# Nanobody mutations against a DUF3088 protein

An aspartate on a helix offers a negative charge at one side of this site, with a threonine and a leucine close by and a stretch of strands and loops beyond. The target is a DUF3088 domain-containing protein from Pseudomonadota, possibly one domain of it, and the binder is a 113-residue nanobody. Every structure and outcome here is a computed prediction, untested by experiment.

Target sequence: MNTPKHPILYLLTTNFSDPEAGPGVYYCPYCIRIEGLLSAFHILRETLKIEYVDFAKPRGTLPDLTGEQNQSCPQLVFPDGDDEISAQWSVSGVGKVRAINNTRHIEAYISNRYGLPLRHP

Starting nanobody: DVQLQASGGGSVQAGGSLRLSCVASQNLDDYWPVGWYRQVPGSQRERVALIIYESILYAGSVEGRFTISRDNAKNSIYLQMNNLKPEDSAVYYCRAYRGRNYWGQGTQVTVSS

Predicted starting complex, target first:
Amino acid sequence: MNTPKHPILYLLTTNFSDPEAGPGVYYCPYCIRIEGLLSAFHILRETLKIEYVDFAKPRGTLPDLTGEQNQSCPQLVFPDGDDEISAQWSVSGVGKVRAINNTRHIEAYISNRYGLPLRHP
Amino acid sequence: DVQLQASGGGSVQAGGSLRLSCVASQNLDDYWPVGWYRQVPGSQRERVALIIYESILYAGSVEGRFTISRDNAKNSIYLQMNNLKPEDSAVYYCRAYRGRNYWGQGTQVTVSS
């Protein structure tokens, strides 16, 4: 079996509304951290499929892969199952799909998988 | 907007085969996922098979019996359905996603005992 193809990185679009948070537009502080990595390390856009989704559920194609109960963003999705690094953090999705839905674990995965600097403690 | 036309449905006895086709009005290279859903009256549409880039995801109930494929030159998505069972009877819809869902009109599959 070949290694998994490109993982899919789900991020919320910037400038979204959330009626429960009140009037105005918001950004997701967790997604913005990952956007920072994409800006700092351009190789990531060549190795990750980046999918931007709206705040309101269903969030684009995310429930197709991780189910209705796991639509948090940022989320890193492995449609063909885990690689040797992702298995330590991933949770089950639909069928064989695996996903990392914790921002710090996504950061750790990216640093280890692609040989990038580690998150400063 | 893309238009999707599904065809190939029909009536078949259990154990038989059918091949569904979905022809798109334009190239599907930038659409994902693409694939097939089915629906019986009174139920929600359920996923049958999806193509996600080079990966394929099947519903457990059809894995091993159904095969999804695509032909980009013909803007087409196919579902080969083998060893059909009465519980496979449904209206089958093709789907393509790019920013929003695009659905075909559906094609009826009826499997008799």

Numbering runs sequentially along each chain, without an antibody scheme. All mutations are in the binder, and each trial is made from and compared with the incumbent, the best design so far.

At the start, the target's Asp64 forms a salt bridge with binder Arg95 and a hydrogen bond with framework Tyr37. The binder's CDR1 and CDR3 both reach target Thr61, while CDR2 spans target Ile8, Leu65, Val97 and nearby loops.

Trial 1. As a result of S55M, predicted affinity decreases sharply. Binder Ser55, in CDR2, hydrogen-bonds to Asp80 in a target loop, whereas the methionine variant cannot be placed on the target with confidence. Methionine is longer and has no hydroxyl to offer a carboxylate, so a lost bond, crowding or both may be responsible. The starting design remains the incumbent.

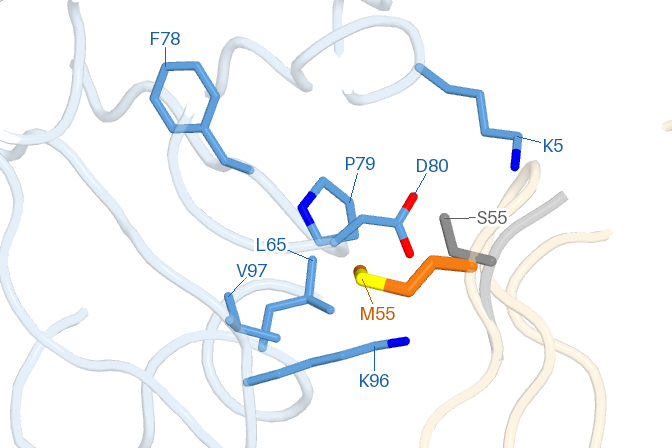
S55M laid onto the earlier design's pose near target Pro79 and Asp80, with the old side chain gray, the new one orange and target residues blue. Here and below, any dashes link polar atoms that lie close in one sampled model; a bond that most other predictions lack is treated as absent in the text.

Trial 2. The mutation here is W32I, and modelled binding worsens. In CDR1, Trp32 rests against Ile8 and Glu51 on the target's strands. With isoleucine, the binder's position becomes uncertain. The smaller, branched side chain probably cannot cover the surface that the flat indole does. Trp32 stays.

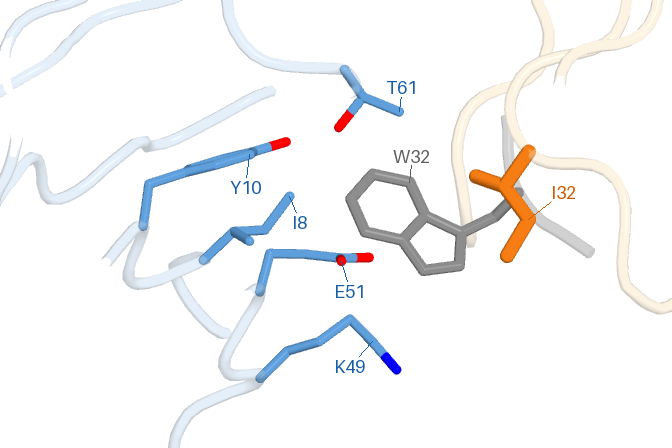
W32I with target Ile8, Tyr10 and Glu51.

Trial 3. R95D vs. the incumbent: much weaker in the prediction. Arg95 of CDR3 pairs with target Asp64, and the variant has no dependable binding geometry. A short acid replaces a long base, which likely trades the salt bridge for repulsion between like charges. The mutation is dropped.

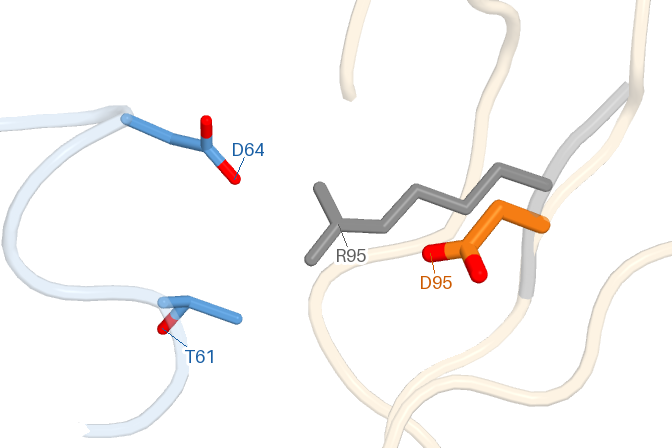
R95D with target Thr61 and Asp64.

Trial 4. With Y97K, expected affinity falls steeply. The ring of Tyr97, in CDR3, lies against Thr61 on the target helix, but the lysine variant settles into no reliable arrangement. A flexible, charged chain is plausibly a poor substitute for a rigid aromatic face here. Tyr97 is kept.

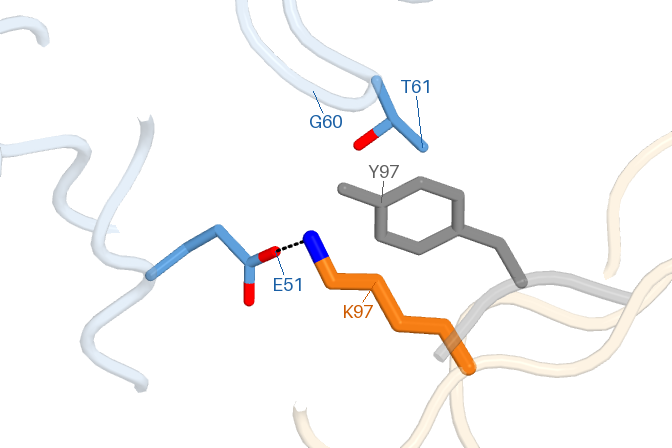
Y97K with target Glu51, Gly60 and Thr61.

Trial 5. This trial combines Y31N/E54D/R98K, and predicted binding improves greatly. Positions 31 in CDR1 and 98 in CDR3 make no steady target contact before or after. In CDR2, Glu54 leans on target Lys5, and the shorter Asp54 makes a backbone hydrogen bond with it. Binder Ile52 gains contact with target Ile8 and Thr61, and binder Leu57 with target Leu65. Meanwhile binder Trp32 leaves target Glu51, and binder Ile56 loses its backbone hydrogen bond to target Lys96. The pattern suggests that CDR2 seats more closely on the nonpolar surface, though no single mutation can be credited. All three are carried into the new incumbent.

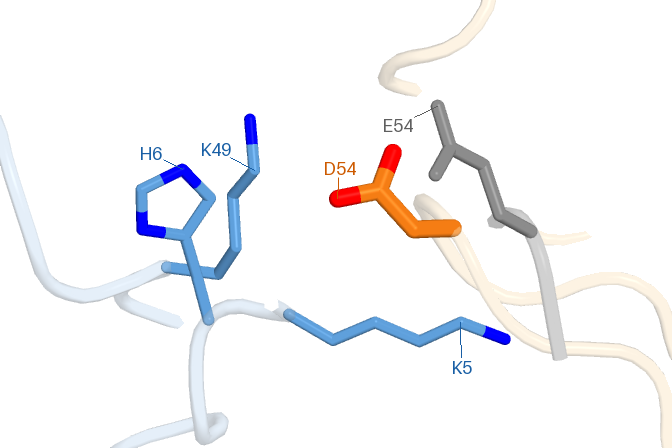
E54D with target Lys5, His6 and Lys49.

Trial 6. N101F vs. the incumbent: stronger, as computed. Asn101 in CDR3 has no lasting contact with the target, while Phe101 lies against Gly60 in a target loop. Glycine leaves its backbone exposed, a surface that a flat ring can cover well. That gain apparently outweighs the loss of a hydrogen bond from binder Arg95 to the same glycine's backbone. Phe101 joins the incumbent.

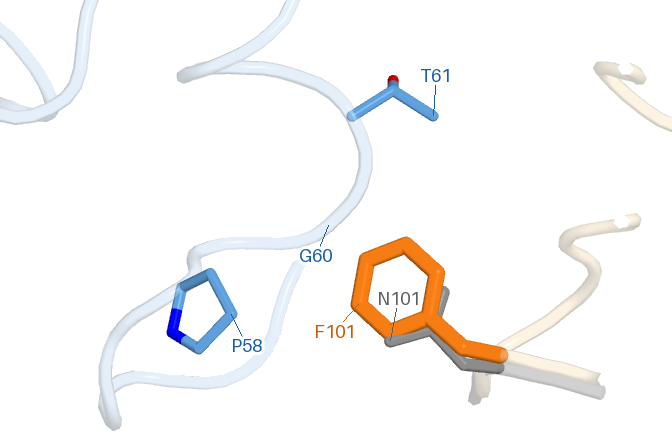
N101F with target Pro58, Gly60 and Thr61.

Trial 7. As a result of D54S, predicted affinity holds about level. Ser54 keeps both the backbone hydrogen bond and the close contact that Asp54 has with target Lys5. The negative charge therefore seems dispensable, even beside a lysine, as fits a bond made through the backbone. With no clear gain, the incumbent keeps Asp54.

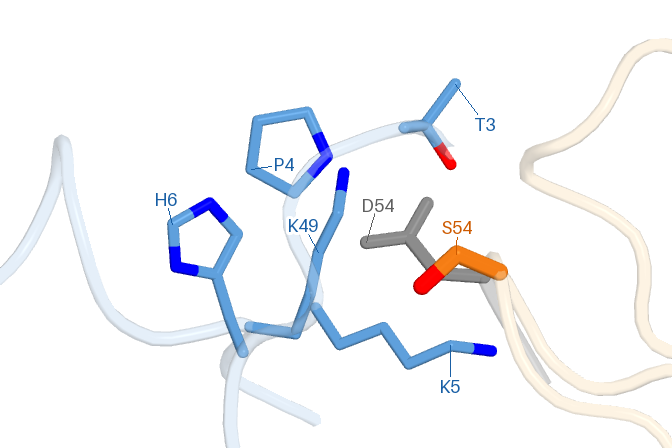
D54S with target Lys5, His6 and Lys49.

Trial 8. For F101H, modelled binding worsens. Histidine still touches target Gly60 and adds a hydrogen bond to its backbone. Elsewhere, binder Tyr97 picks up target Glu51, and binder Leu57 loses target Leu65. The new bond may not repay the cost of stripping water from a more polar ring, or the lost nonpolar contact may be what matters. Phe101 stays.

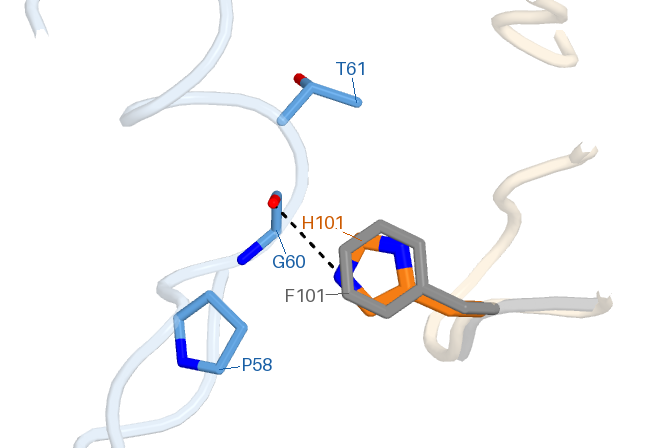
F101H with target Pro58, Gly60 and Thr61.

Trial 9. S55K/R95N/F101L vs. the incumbent: predicted to be far weaker. In the incumbent, Ser55 meets target Pro79 and Asp80, Arg95 pairs with Asp64, and Phe101 covers Gly60. The variant's placement is too uncertain to read new contacts. Lysine could in principle pair with Asp80, but asparagine cannot form a salt bridge and leucine lacks a ring. Their separate effects are unresolved, and none is kept.

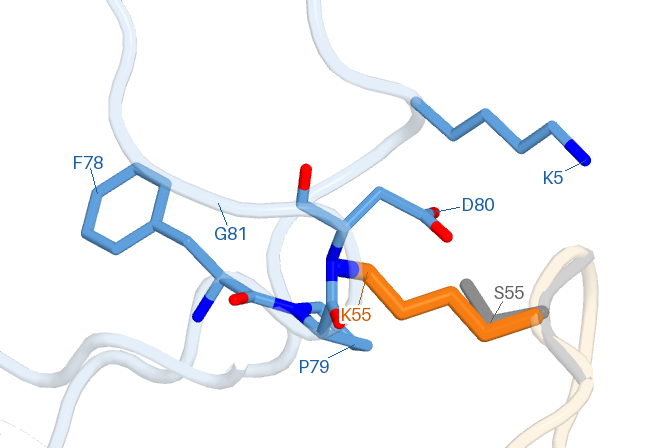
S55K laid onto the earlier design's pose near target Pro79 and Asp80.

Trial 10. Following Y53L, computed affinity drops by a wide margin. Tyr53 of CDR2 lies across target Ile8 and Lys49 and hydrogen-bonds to Glu51. Leucine keeps the nonpolar contacts but cannot make that bond, and a new contact between binder Phe101 and target Pro58 does not compensate. This strand surface appears to favor tyrosine's pairing of a ring with a hydroxyl. Tyr53 is retained.

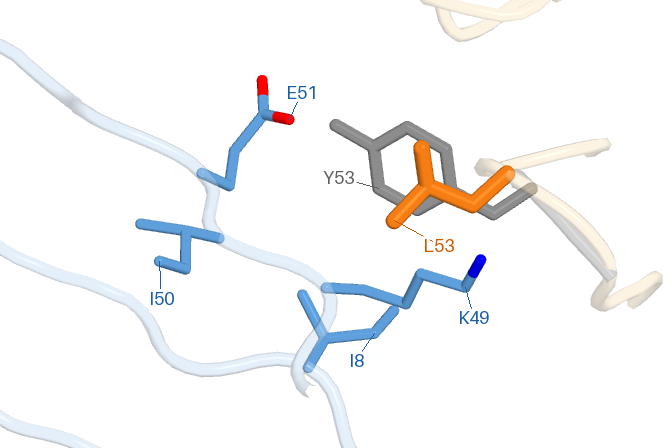
Y53L with target Ile8, Lys49 and Glu51.

Trial 11. The mutation is L57D, and expected binding becomes much worse. Leu57 of CDR2 nestles against target Leu65 and Val97, whereas the aspartate variant finds no trustworthy fit. A carboxylate on this hydrophobic patch would give up water with little in return, which likely explains the loss. Leu57 stays.

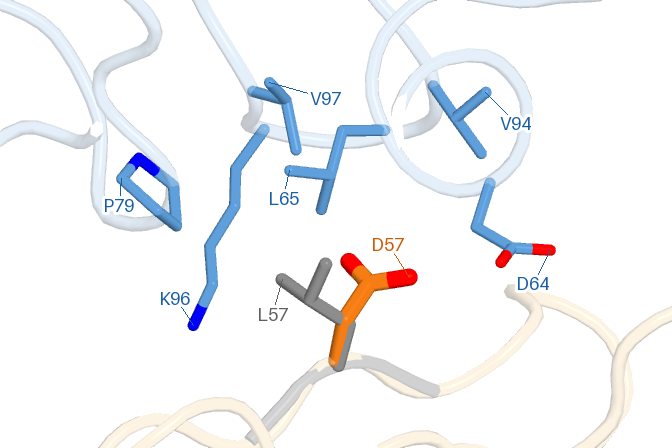
L57D laid onto the earlier design's pose near target Leu65 and Val97.

Trial 12. Y53W/D54Y/F101L vs. the incumbent: much weaker in the model. Trp53 touches target Ile8, Lys49 and Glu51, but hydrogen-bonds to Tyr10 in place of Glu51. Tyr54 stays against target Lys5, exchanging the backbone bond there for a bond to the backbone of His6. Leu101 has no steady contact where phenylalanine covered Gly60. Binder Ile52 and Leu57 also lose target Ile8 and Leu65, respectively. The bulkier CDR2 residues may lift the loop away, but their effect cannot be separated from that of F101L. The incumbent stands.

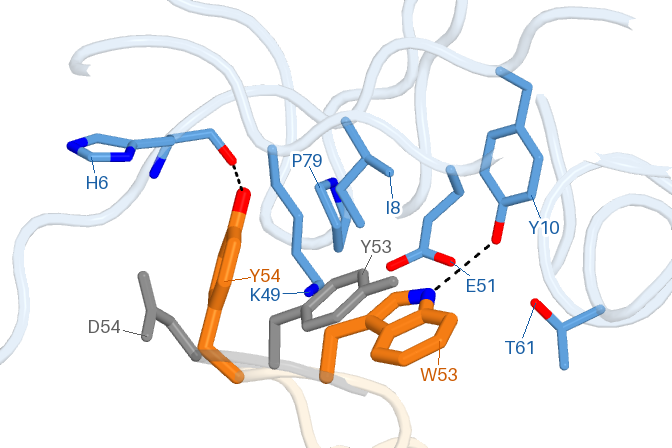
Y53W/D54Y with target His6, Ile8, Tyr10, Lys49 and Glu51.

Trial 13. As a result of D54S/L57I/R95L, predicted affinity decreases heavily. No credible complex emerges to compare with the incumbent's contacts at target Lys5, Leu65, Val97 and Asp64. D54S is neutral alone, so suspicion falls on the other mutations. Leucine at 95 cannot pair with Asp64, and the branching of isoleucine at 57 may fit the hydrophobic patch differently. The set is discarded.

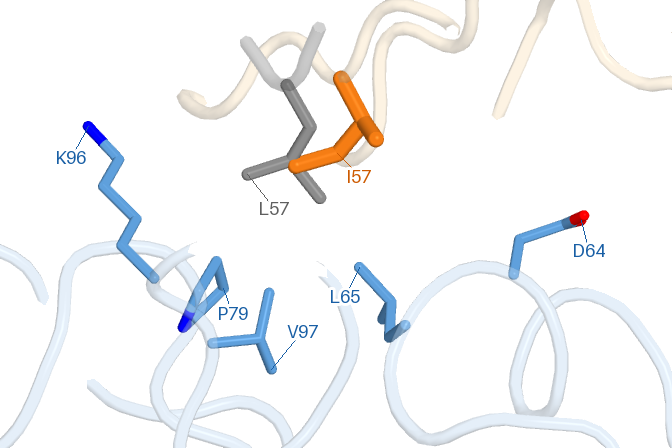
L57I with target Leu65, Lys96 and Val97.

Trial 14. Here the mutations are L50D/Y53L/Y97F, and modelled binding is far worse. In the incumbent, Leu50 of CDR2 touches target Asp64, Tyr53 bonds to Glu51, and Tyr97 covers Gly60 and Thr61. The variant's docking is unresolved. Y53L is already costly alone, and Asp50 would bring a like charge close to Asp64, so little can be learned about removing the hydroxyl at 97. Nothing is carried forward.

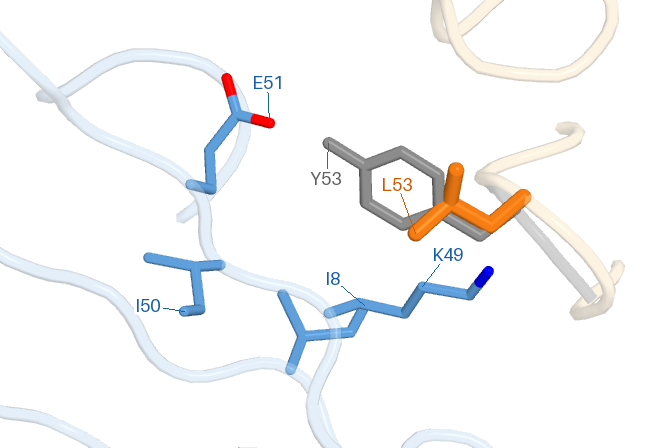
Y53L laid onto the earlier design's pose near target Ile8, Lys49 and Glu51.

Trial 15. I52L/Y53I/Y97L vs. the incumbent: far weaker, by prediction. Ile52 of CDR2 bridges target Ile8, Thr61 and Leu65, with Tyr53 on the strands and Tyr97 over Gly60 and Thr61. The variant adopts no well-defined position. Losing both rings and the bond to Glu51 is a plausible cause, and the subtler change at 52 cannot be judged separately. The incumbent is unchanged.

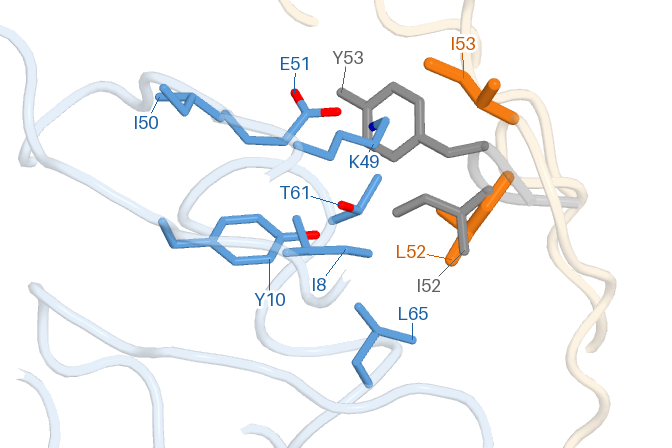
I52L/Y53I with target Ile8, Lys49, Glu51, Thr61 and Leu65.

Trial 16. With R95H, expected affinity falls sharply. His95 makes no steady target contact, so the salt bridge to Asp64 disappears, and binder Ile52 also loses target Thr61. Histidine is shorter than arginine and mostly uncharged at neutral pH, and so probably offers neither the reach nor the charge required. Arg95 stays.

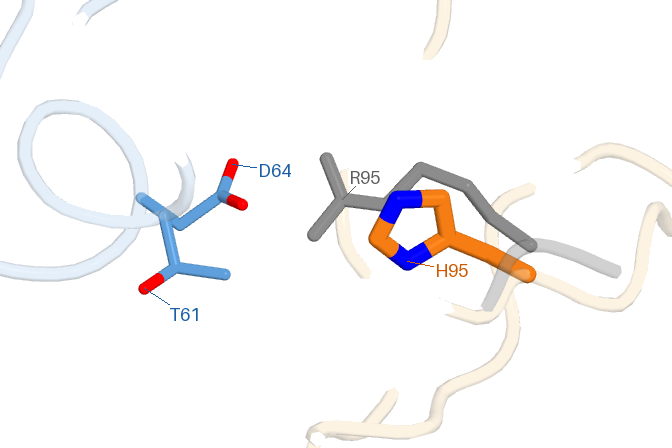
R95H with target Thr61 and Asp64.

The best design overall comes from trial 6 and carries Y31N/E54D/R98K/N101F. It is predicted to bind far better than the start, with moderate confidence in the modelled interface.

Final nanobody: DVQLQASGGGSVQAGGSLRLSCVASQNLDDNWPVGWYRQVPGSQRERVALIIYDSILYAGSVEGRFTISRDNAKNSIYLQMNNLKPEDSAVYYCRAYKGRFYWGQGTQVTVSS

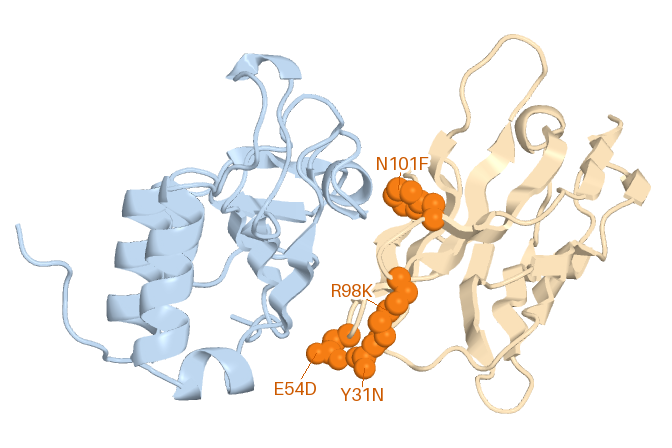
The whole final complex, with the target pale blue, the binder pale orange and side chains that differ from the start as orange spheres.

Against this target, the predictions favor a long, positively charged arginine at binder position 95 to pair with target Asp64, which binder Tyr37, Arg47 and Leu50 also contact. They favor tyrosine at 53, covering target Ile8 and Lys49 while bonding to Glu51, and a small hydroxyl-bearing serine at 55 for target Asp80. Position 54 accepts aspartate or serine, both keeping the backbone bond to target Lys5.

On the nonpolar surface, the favored binder has Ile52 and Leu57 around target Leu65, Tyr97 over target Gly60 and Thr61, and Phe101 against Gly60. Tryptophan is preferred to isoleucine at 32, though that comparison is made only in the starting design. The predictions argue against replacing Arg95, putting an acid at 57 or lysine at 97, enlarging Ser55, and making Tyr53 aliphatic. They also warn against valuing a new hydrogen bond on its own, since histidine at 101 adds one and still fares worse than phenylalanine.